Client: The target is ribonuclease P protein component 2 from a Candidatus Bathyarchaeota archaeon: MPKPAGNNRKKPEKTKPRLHSPRCLPSQERKRLPQRIRRRYIAVKIDGNHPFNGKTLQDAVWNNMLRLFGEYGASQAELFLVEYDPERQQAIFCCSHKSLDLVKASIVATTKIGEEKTAIHILRVSGTLKSLRRKIQTIFL

My starting antibody Fv is: VH: QVQLQESGPGLVKPSETLSLTCAVSGYSIEDIYALGWIRQPPGKGLEWIGSIYDDGSTNYNPSLKSRVTISVDTSKNQFSLKLSSVTAADTAVYYCAGLRGVFGKHNNWGQGTLVTVSS VL: QSVLTQPPSVSAAPGQKVTISCSGSSSNIGSHAVSWYQQLPGTAPKRLIYDNSYRSSGIPDRFSGSKSGTSATLGITGLQTGDEADYYCGTWDSSKNVVFGGGTKLEIK

The predicted pose of the binder on its target:
């Protein structure tokens, strides 16, 4: 799993762990590894003026995590943006269960994204996407 | 991008079983929350046939329930419809559709395939 | 016949605005999210609106949705000749059955 990238500071291009990744999706979990990493899913509401793309959202949270907990702390979290809906201004992050508190702190520490004042509110934490979906009832074709 | 494509016989005899397959490309079917079949008789509106969810559970239109089976083949990235004991009333364009994401943000439909029930 | 009632047709001139209504009951629209679908002639349906008011990806903001009580409304402003289509509402009832309206033909005159 490569390391972070996409902050203001120019880094070597070799590892940029911030792209949208389907790693937390069921199909990726089935790619066989003998070890299973226990995951947590964090649904959030974004309180800001305008939608921005998912990369910008993930970079903001990632950069806060680097600032607050350093590269080692951030790399342990395995933070990924699972889903982002700019119309709803809601998103789902996933991380390792051991890093949940660090990720929650990094999310709530966000006070701006780019130059726009932005607050991110944690709505729910769950061990499965299925449990999150039961709370968000948009379940027909 | 993500595409759904129906396939199967365009002509089915009365009393036989209508069998259709929907191939999914550009996305793993295991990650799709809900998959469904919808039909539209010529000149008429949309009628939901049934759905299958990512936990394997199914829900079928009560008016068709005794004749419908929807199943998934993850190894082929496909899902299917079987409708038994067909009559002329089952003549319609059949669509497959999928709903992706926890928020249901992404919804894709196949192009549809006409199935005619005739002797 | 349809559980959800829509007007059979509506018409308006290019550039104008229309609304399309969808009336149901407390067991469907009153309790569950509504979606709207556009079906251009000879094509598959395309979802415009989900969860009552959110636009699907790529749908311009001249399409809007709302819900009040047991009724839902699709609004279309800045009408274009390419908007001529059949429009369906859809929702989920308390037994988890998907139900559609009978459809509304939009004519651009």
């Amino acid at each position: 799993m490569p390391k972070p990238a996409g902050n203001n500071r120019k880094k070597p291009e070799k590892t940029k762990p911030r792209l949208h990744s389907p790693r937390c999706l069921p199909s990726q979990e089935r790619k066989r590894l003998p070890q299973r990493i226990r995951r947590r899913y964090i649904a959030v509401k974004i309180d800001g003026n305008h939608p921005f793309n998912g990369k910008t959202l993930q970079d903001a949270v990632w950069n806060n995590m680097l600032r607050l907990f350093g590269e080692y702390g951030a790399s342990q979290a395995e933070l990924f943006l699972v889903e982002y809906d700019p119309e709803r201004q809601q998103a789902i992050f996933c991380c390792s269960h051991k890093s949940l508190d660090l990720v929650k702190a990094s999310i709530v520490a966000t006070t701006k994204i780019g130059e726009e004042k932005t607050a991110i509110h944690i709505l729910r934490v769950s061990g499965t996407l299925k449990s999150l979906r039961r709370k968000i009832q948009t379940i027909f074709l | 991008q993500v595409q759904l494509q129906e396939s199967g016989p365009g002509l089915v005899k009365p009393s036989e079983t209508l069998s259709l397959t929907c191939a999914v490309s550009g996305y793993s079917i295991e990650d799709i929350y809900a998959l469904g079949w919808i039909r539209q008789p010529p000149g008429k509106g949309l009628e939901w046939i049934g759905s299958i969810y990512d936990d394997g559970s199914t829900n079928y239109n009560p008016s068709l329930k005794s004749r419908v089976t929807i199943s998934v083949d993850t190894s082929k990235n496909q899902f299917s419809l079987k409708l038994s004991s067909v009559t002329a009333a089952d003549t319609a364009v059949y669509y497959c559709a999928g709903l992706r994401g926890v928020f249901g943000k992404h919804n894709n439909w196949g192009q549809g395939t006409l199935v005619t029930v005739s002797s | 016949q349809s559980v959800l009632t829509q007007p059979p047709s509506v018409s308006a001139a290019p550039g104008q605005k229309v609304t399309i209504s969808c009336s149901g009951s407390s067991s469907n629209i009153g309790s569950h999210a509504v979606s709207w679908y556009q079906q251009l002639p000879g094509t598959a349906p395309k979802r415009l609106i989900y969860d009552n008011s959110y636009r699907s990806s790529g749908i311009p903001d001249r399409f809007s949705g709302s819900k009040s009580g047991t009724s839902a409304t699709l609004g279309i402003t800045g009408l274009q000749t390419g908007d001529e289509a059949d429009y369906y509402c859809g929702t989920w009832d308390s037994s988890k059955n998907v139900v559609f309206g009978g459809g509304t033909k939009l004519e651009i005159k």

Where do they meet?

Consultant: Numbering sequentially along each chain, the site covers target Leu25 to Arg30, the strands and loop from Glu83 to Ile92, and the helix and tail from Lys130 to Leu141. Every structure and binding verdict here comes from computation, not experiment.

Client: Heavy Leu99 rests against target Phe140. Does Leu99Ile enhance binding?

Consultant: No, predicted binding is essentially unaltered. Isoleucine leans on target Leu141 instead, apparently trading one hydrophobic contact for another.

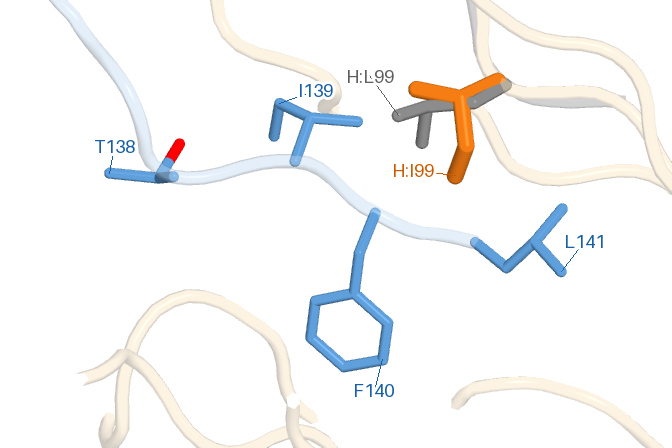
Heavy Leu99Ile beside target Thr138 to Leu141, with the old side chain gray, the new one orange and target residues blue. Each close-up shows one of several predicted models, with close polar atoms joined by dashes; the text counts only contacts that most of the models share.

Client: Heavy Tyr27 grazes target Leu25, and heavy Ser28 grazes target Ser27. Tell me whether Tyr27Gly with Ser28Trp affects binding.

Consultant: It doesn't appear to in the model. Tryptophan lies against target Arg9, Lys11 and Ser27, but these added contacts bring no evident benefit.

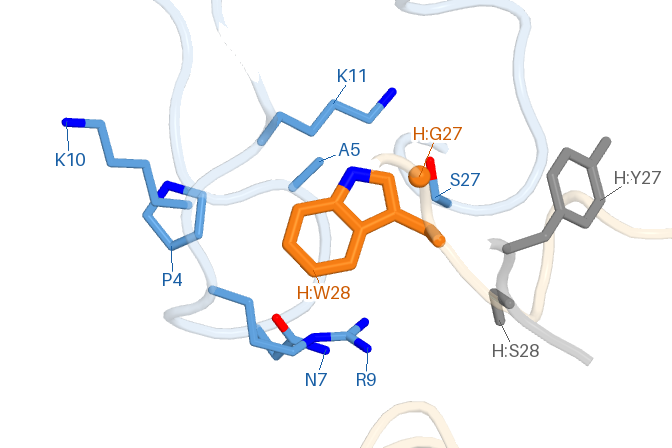
Heavy Tyr27Gly and Ser28Trp near target Arg9, Lys11 and Ser27.

Client: Heavy Asp31 touches target Leu25 and hydrogen-bonds to Ser27, while light Asp51 salt-bridges target Arg88. Would heavy Asp31Val with light Asp51Thr make the binder better?

Consultant: Probably not; the prediction looks unchanged. Valine meets target Pro26 and threonine hydrogen-bonds to target Arg88, perhaps making up for the lost interactions.

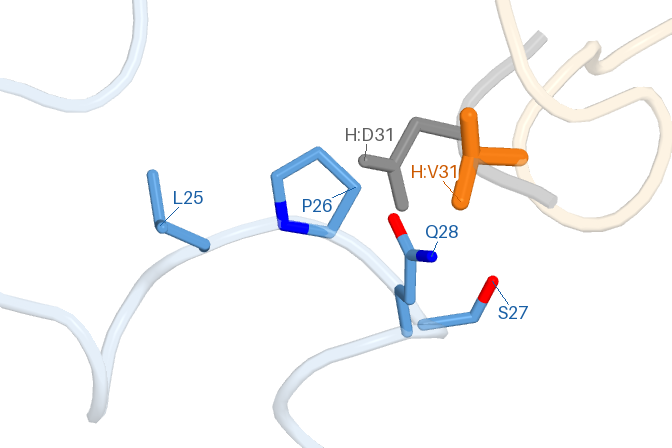
Heavy Asp31Val beside target Leu25, Pro26 and Ser27.

Client: Heavy Ser28 skims target Ser27. Heavy Val102 nestles among target Ile92, Leu129, Leu132 and Arg133, its backbone hydrogen-bonded to Glu83. Is binding enhanced by Ser28Ile with Val102Pro?

Consultant: No, predicted binding is greatly diminished. The pose shifts, isoleucine finds no lasting partner, and proline touches target Glu83 without the hydrogen bond. Proline's lack of a backbone NH is a plausible cause, though the mutations aren't separated.

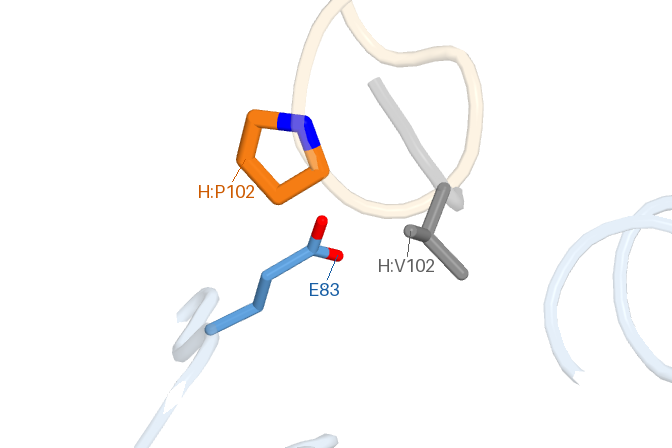
Heavy Val102Pro near target Glu83, with the old binder laid onto the new pose.

Client: Light Tyr54 lies against target Glu87 and Arg88, and light Arg55 salt-bridges that glutamate. Tell me whether Tyr54Glu with Arg55Pro affects binding.

Consultant: It seems to: modelled binding weakens sharply. No reliable pose emerges, so the new contacts are unknown. Adding negative charge and removing positive charge beside target Glu87 may hurt, and proline could distort the loop.

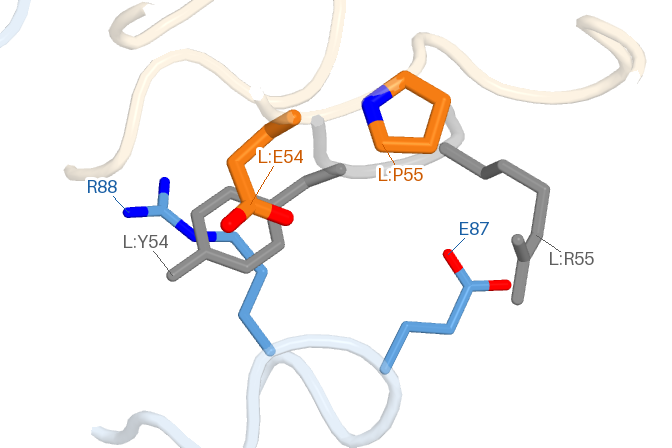
Light Tyr54Glu and Arg55Pro with target Glu87 and Arg88.

Client: Heavy Phe103 sits among target Glu83, Asp85, Arg88, Gln90, Ala91, Ile92 and Ile136. Light Tyr50 hydrogen-bonds to target Asp85. Would heavy Phe103Gln with light Tyr50His help?

Consultant: Probably not; the prediction looks far worse, and the antibody can't be placed with confidence. Losing the well-enclosed phenyl ring is a likely cost, but the tyrosine's replacement may contribute.

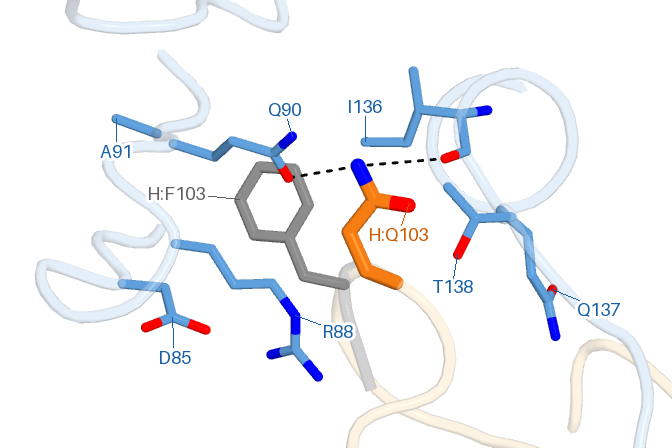
Heavy Phe103Gln with target Asp85, Arg88, Gln90 and Ile136.

Client: Heavy Arg100 has no stable target contact, and light Trp92 touches target Ile139. Does heavy Arg100Ile with light Trp92Ser enhance binding?

Consultant: Yes, predicted binding is enhanced, and this mutant becomes the parent sequence. Isoleucine only brushes target His20, and serine gives up the tryptophan's contact. The contacts don't explain the gain, and neither mutation can be credited alone.

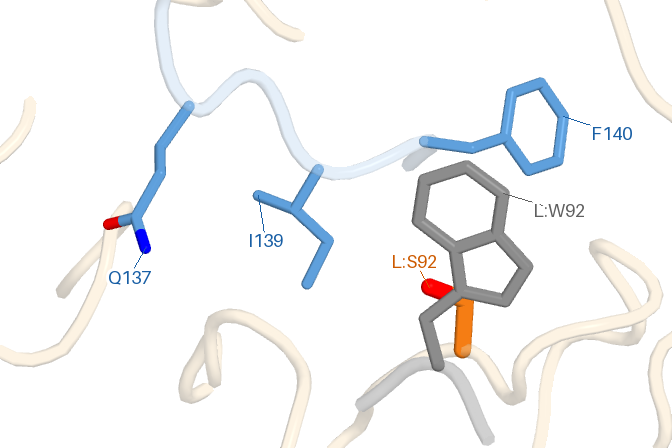
Light Trp92Ser near target Gln137, Ile139 and Phe140.

Client: Heavy Val102 now touches target Ile92, Leu129, Arg133 and Ile136, still bonding to Glu83. Tell me whether Val102Trp affects binding.

Consultant: It seems to: computed binding weakens. Tryptophan reaches those residues and target Leu132, but the pose shifts, the backbone bond disappears, and heavy Asp31 loses its bonds to target Ser27. The ring is probably too bulky.

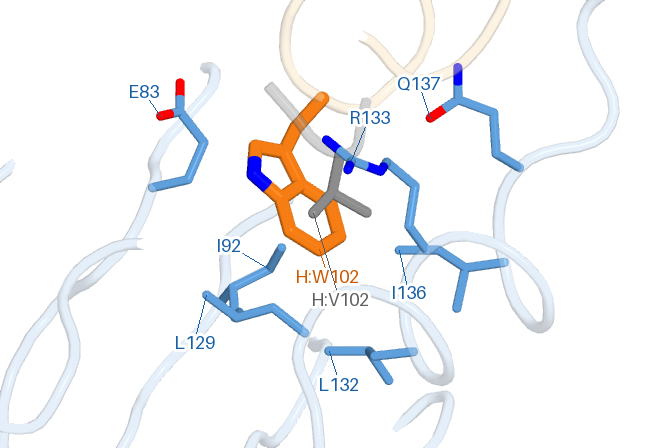
Heavy Val102Trp among target Glu83, Ile92, Leu129 and Arg133.

Client: Heavy Ser51 is just within reach of target Phe140 and Leu141. Would Ser51Thr make the binder better?

Consultant: Probably not; it looks unchanged in the model. Threonine merely grazes target Leu141, so its extra methyl seems to add little.

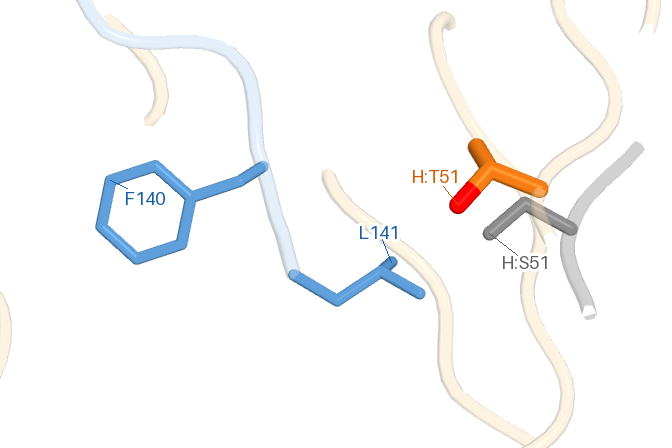
Heavy Ser51Thr beside target Phe140 and Leu141.

Client: Heavy Lys105 hydrogen-bonds to the backbone of target Tyr84 and touches Asp85. Is binding enhanced by Lys105Arg?

Consultant: Yes, it is predicted to be, so the mutation joins the parent sequence. Arginine gives up that bond, lies along target Asp85 and Pro86, and salt-bridges the aspartate. Its longer reach and broad charged group probably suit this acidic spot.

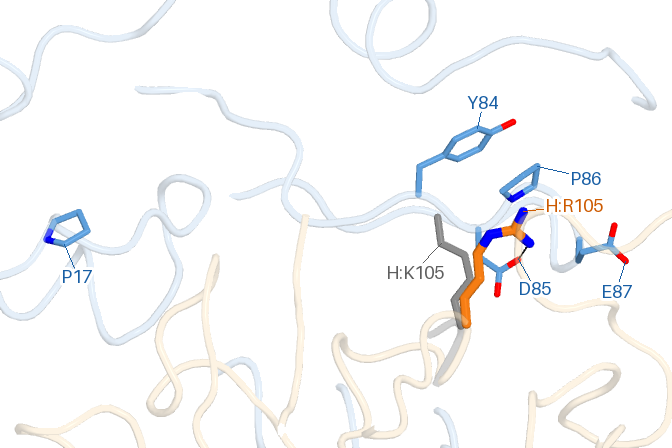
Heavy Lys105Arg beside target Tyr84, Asp85 and Pro86.

Client: Heavy Asp31 still engages target Leu25 and Ser27, while heavy Ala34 has no regular partner. Tell me whether Asp31Gln with Ala34Ser affects binding.

Consultant: It doesn't appear to in the prediction. Glutamine meets target Pro26 and Arg133, and serine hydrogen-bonds to the backbone of target Phe140. Heavy Glu30 loses its salt bridge to target Arg30, possibly cancelling those gains.

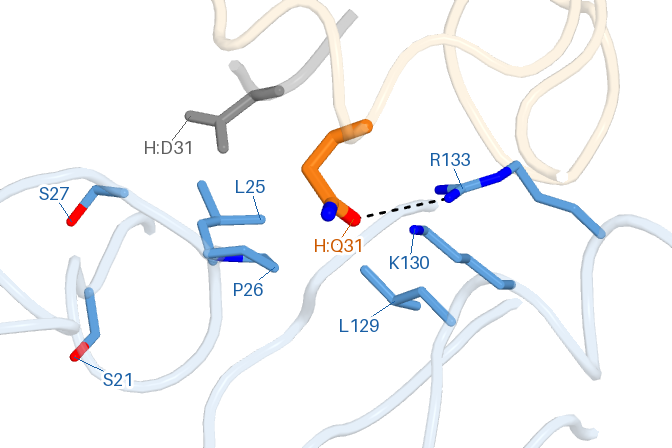
Heavy Asp31Gln near target Leu25, Pro26, Ser27 and Arg133.

Client: Heavy Asn107 lightly touches target Leu141. Would Asn107Gln be an improvement?

Consultant: Probably, yes; predicted binding improves, and the parent sequence takes it on. Glutamine itself only skims target Phe140 and Leu141. Elsewhere, heavy Glu30 and Tyr33 gain hydrogen bonds to the backbones of target Ser27 and Thr138, respectively, while some light-chain contacts drop away. The benefit may therefore be indirect.

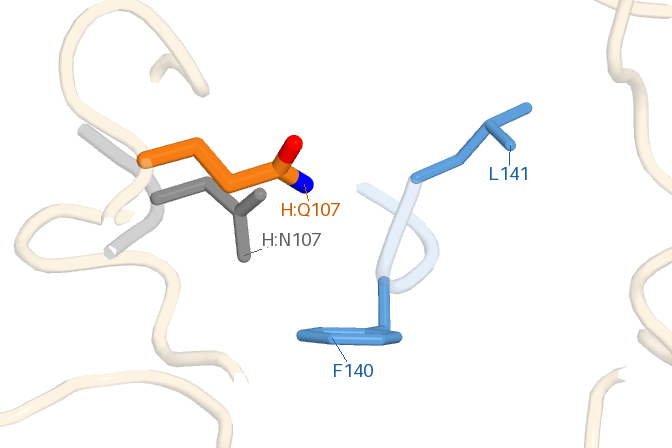
Heavy Asn107Gln beside target Phe140 and Leu141.

Client: Heavy Tyr53 now presses against target Phe140 and hydrogen-bonds to its backbone. Does Tyr53Arg enhance binding?

Consultant: No, modelled binding is diminished. Arginine holds no consistent contact, and heavy Ile38, Ser51 and Ala97 also lose target Phe140. The tyrosine likely helps seat that ring.

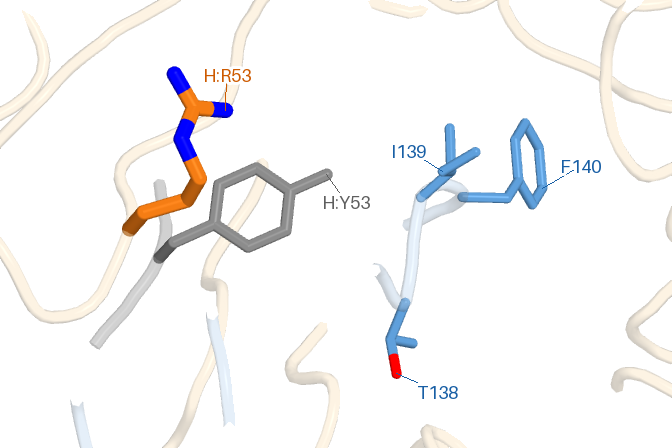
Heavy Tyr53Arg near target Thr138, Ile139 and Phe140.

Client: Heavy Glu30 contacts target Pro26 and Ser27 and salt-bridges Arg30. Light Ser35 touches target Leu141. Tell me whether heavy Glu30Asn with light Ser35Trp affects binding.

Consultant: It seems to: binding is expected to weaken. Asparagine loses those contacts and just brushes target Arg133, while tryptophan spreads over target Ile139 to Leu141. The lost charge, crowding at the tail, or both could be responsible.

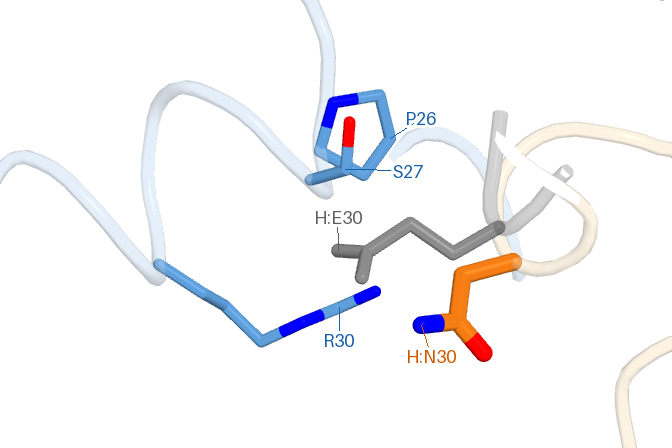
Heavy Glu30Asn with target Pro26, Ser27 and Arg30.

Client: Heavy Val102 currently touches target Arg133 and Ile136, its backbone bonding to Glu83 and Thr138. Would Val102His make the binder better?

Consultant: Probably not; the prediction looks far worse. Histidine keeps the backbone bonds, touches target Ile92 and Leu129, and hydrogen-bonds to Arg133, so its contacts don't explain the drop. Burying a larger, polar ring in this partly hydrophobic spot may be costly.

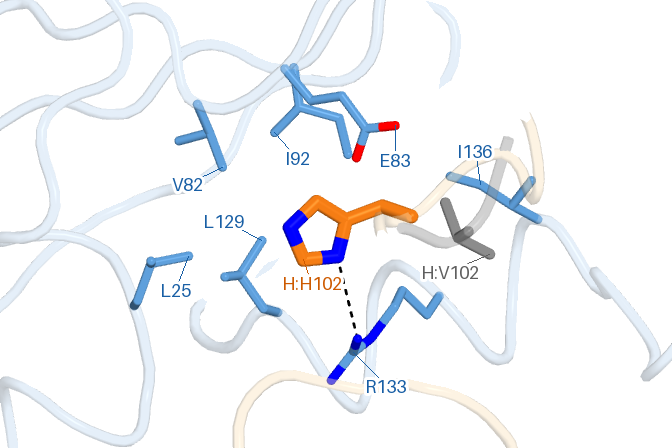
Heavy Val102His among target Glu83, Ile92, Leu129 and Arg133.

Client: Which design is best overall?

Consultant: The one carrying heavy Arg100Ile, Lys105Arg and Asn107Gln with light Trp92Ser. Its interface is modelled confidently, and its predicted binding is far better than the starting antibody's.

Its sequence is: VH: QVQLQESGPGLVKPSETLSLTCAVSGYSIEDIYALGWIRQPPGKGLEWIGSIYDDGSTNYNPSLKSRVTISVDTSKNQFSLKLSSVTAADTAVYYCAGLIGVFGRHQNWGQGTLVTVSS VL: QSVLTQPPSVSAAPGQKVTISCSGSSSNIGSHAVSWYQQLPGTAPKRLIYDNSYRSSGIPDRFSGSKSGTSATLGITGLQTGDEADYYCGTSDSSKNVVFGGGTKLEIK

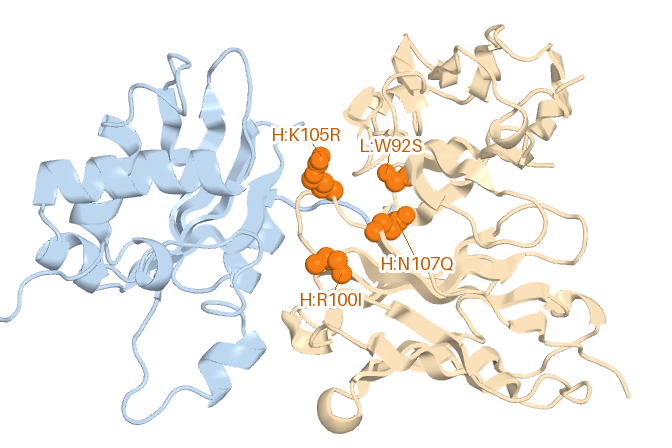
The final complex, with the target pale blue, the binder pale orange and side chains that differ from the start as orange spheres.

Client: What does this target want from a binder?

Consultant: The predictions favor a heavy CDR3 with compact, hydrophobic Val102 bonding through its backbone to target Glu83, aromatic Phe103 against the target's strands, and Arg105 paired with target Asp85. They also favor enclosing target Phe140 with heavy Tyr53 and aliphatic neighbors such as heavy Ile38 and Leu99.

Around that core, the favored design sets acids against target arginines: heavy Glu30 with Arg30, heavy Asp54 with Arg133, heavy Asp55 with Arg134, and light Asp51 with Arg88, though that last pairing appears replaceable. Heavy Gln107, and heavy Ile100 together with light Ser92, are preferred for less obvious reasons.

The predictions argue against large rings at heavy 102 and arginine at heavy 53. From paired mutations only, they also caution against proline at heavy 102, tryptophan at light 35, and replacing heavy Glu30 or Phe103, or light Tyr50, Tyr54 or Arg55. Extra contacts alone don't ensure better predicted binding.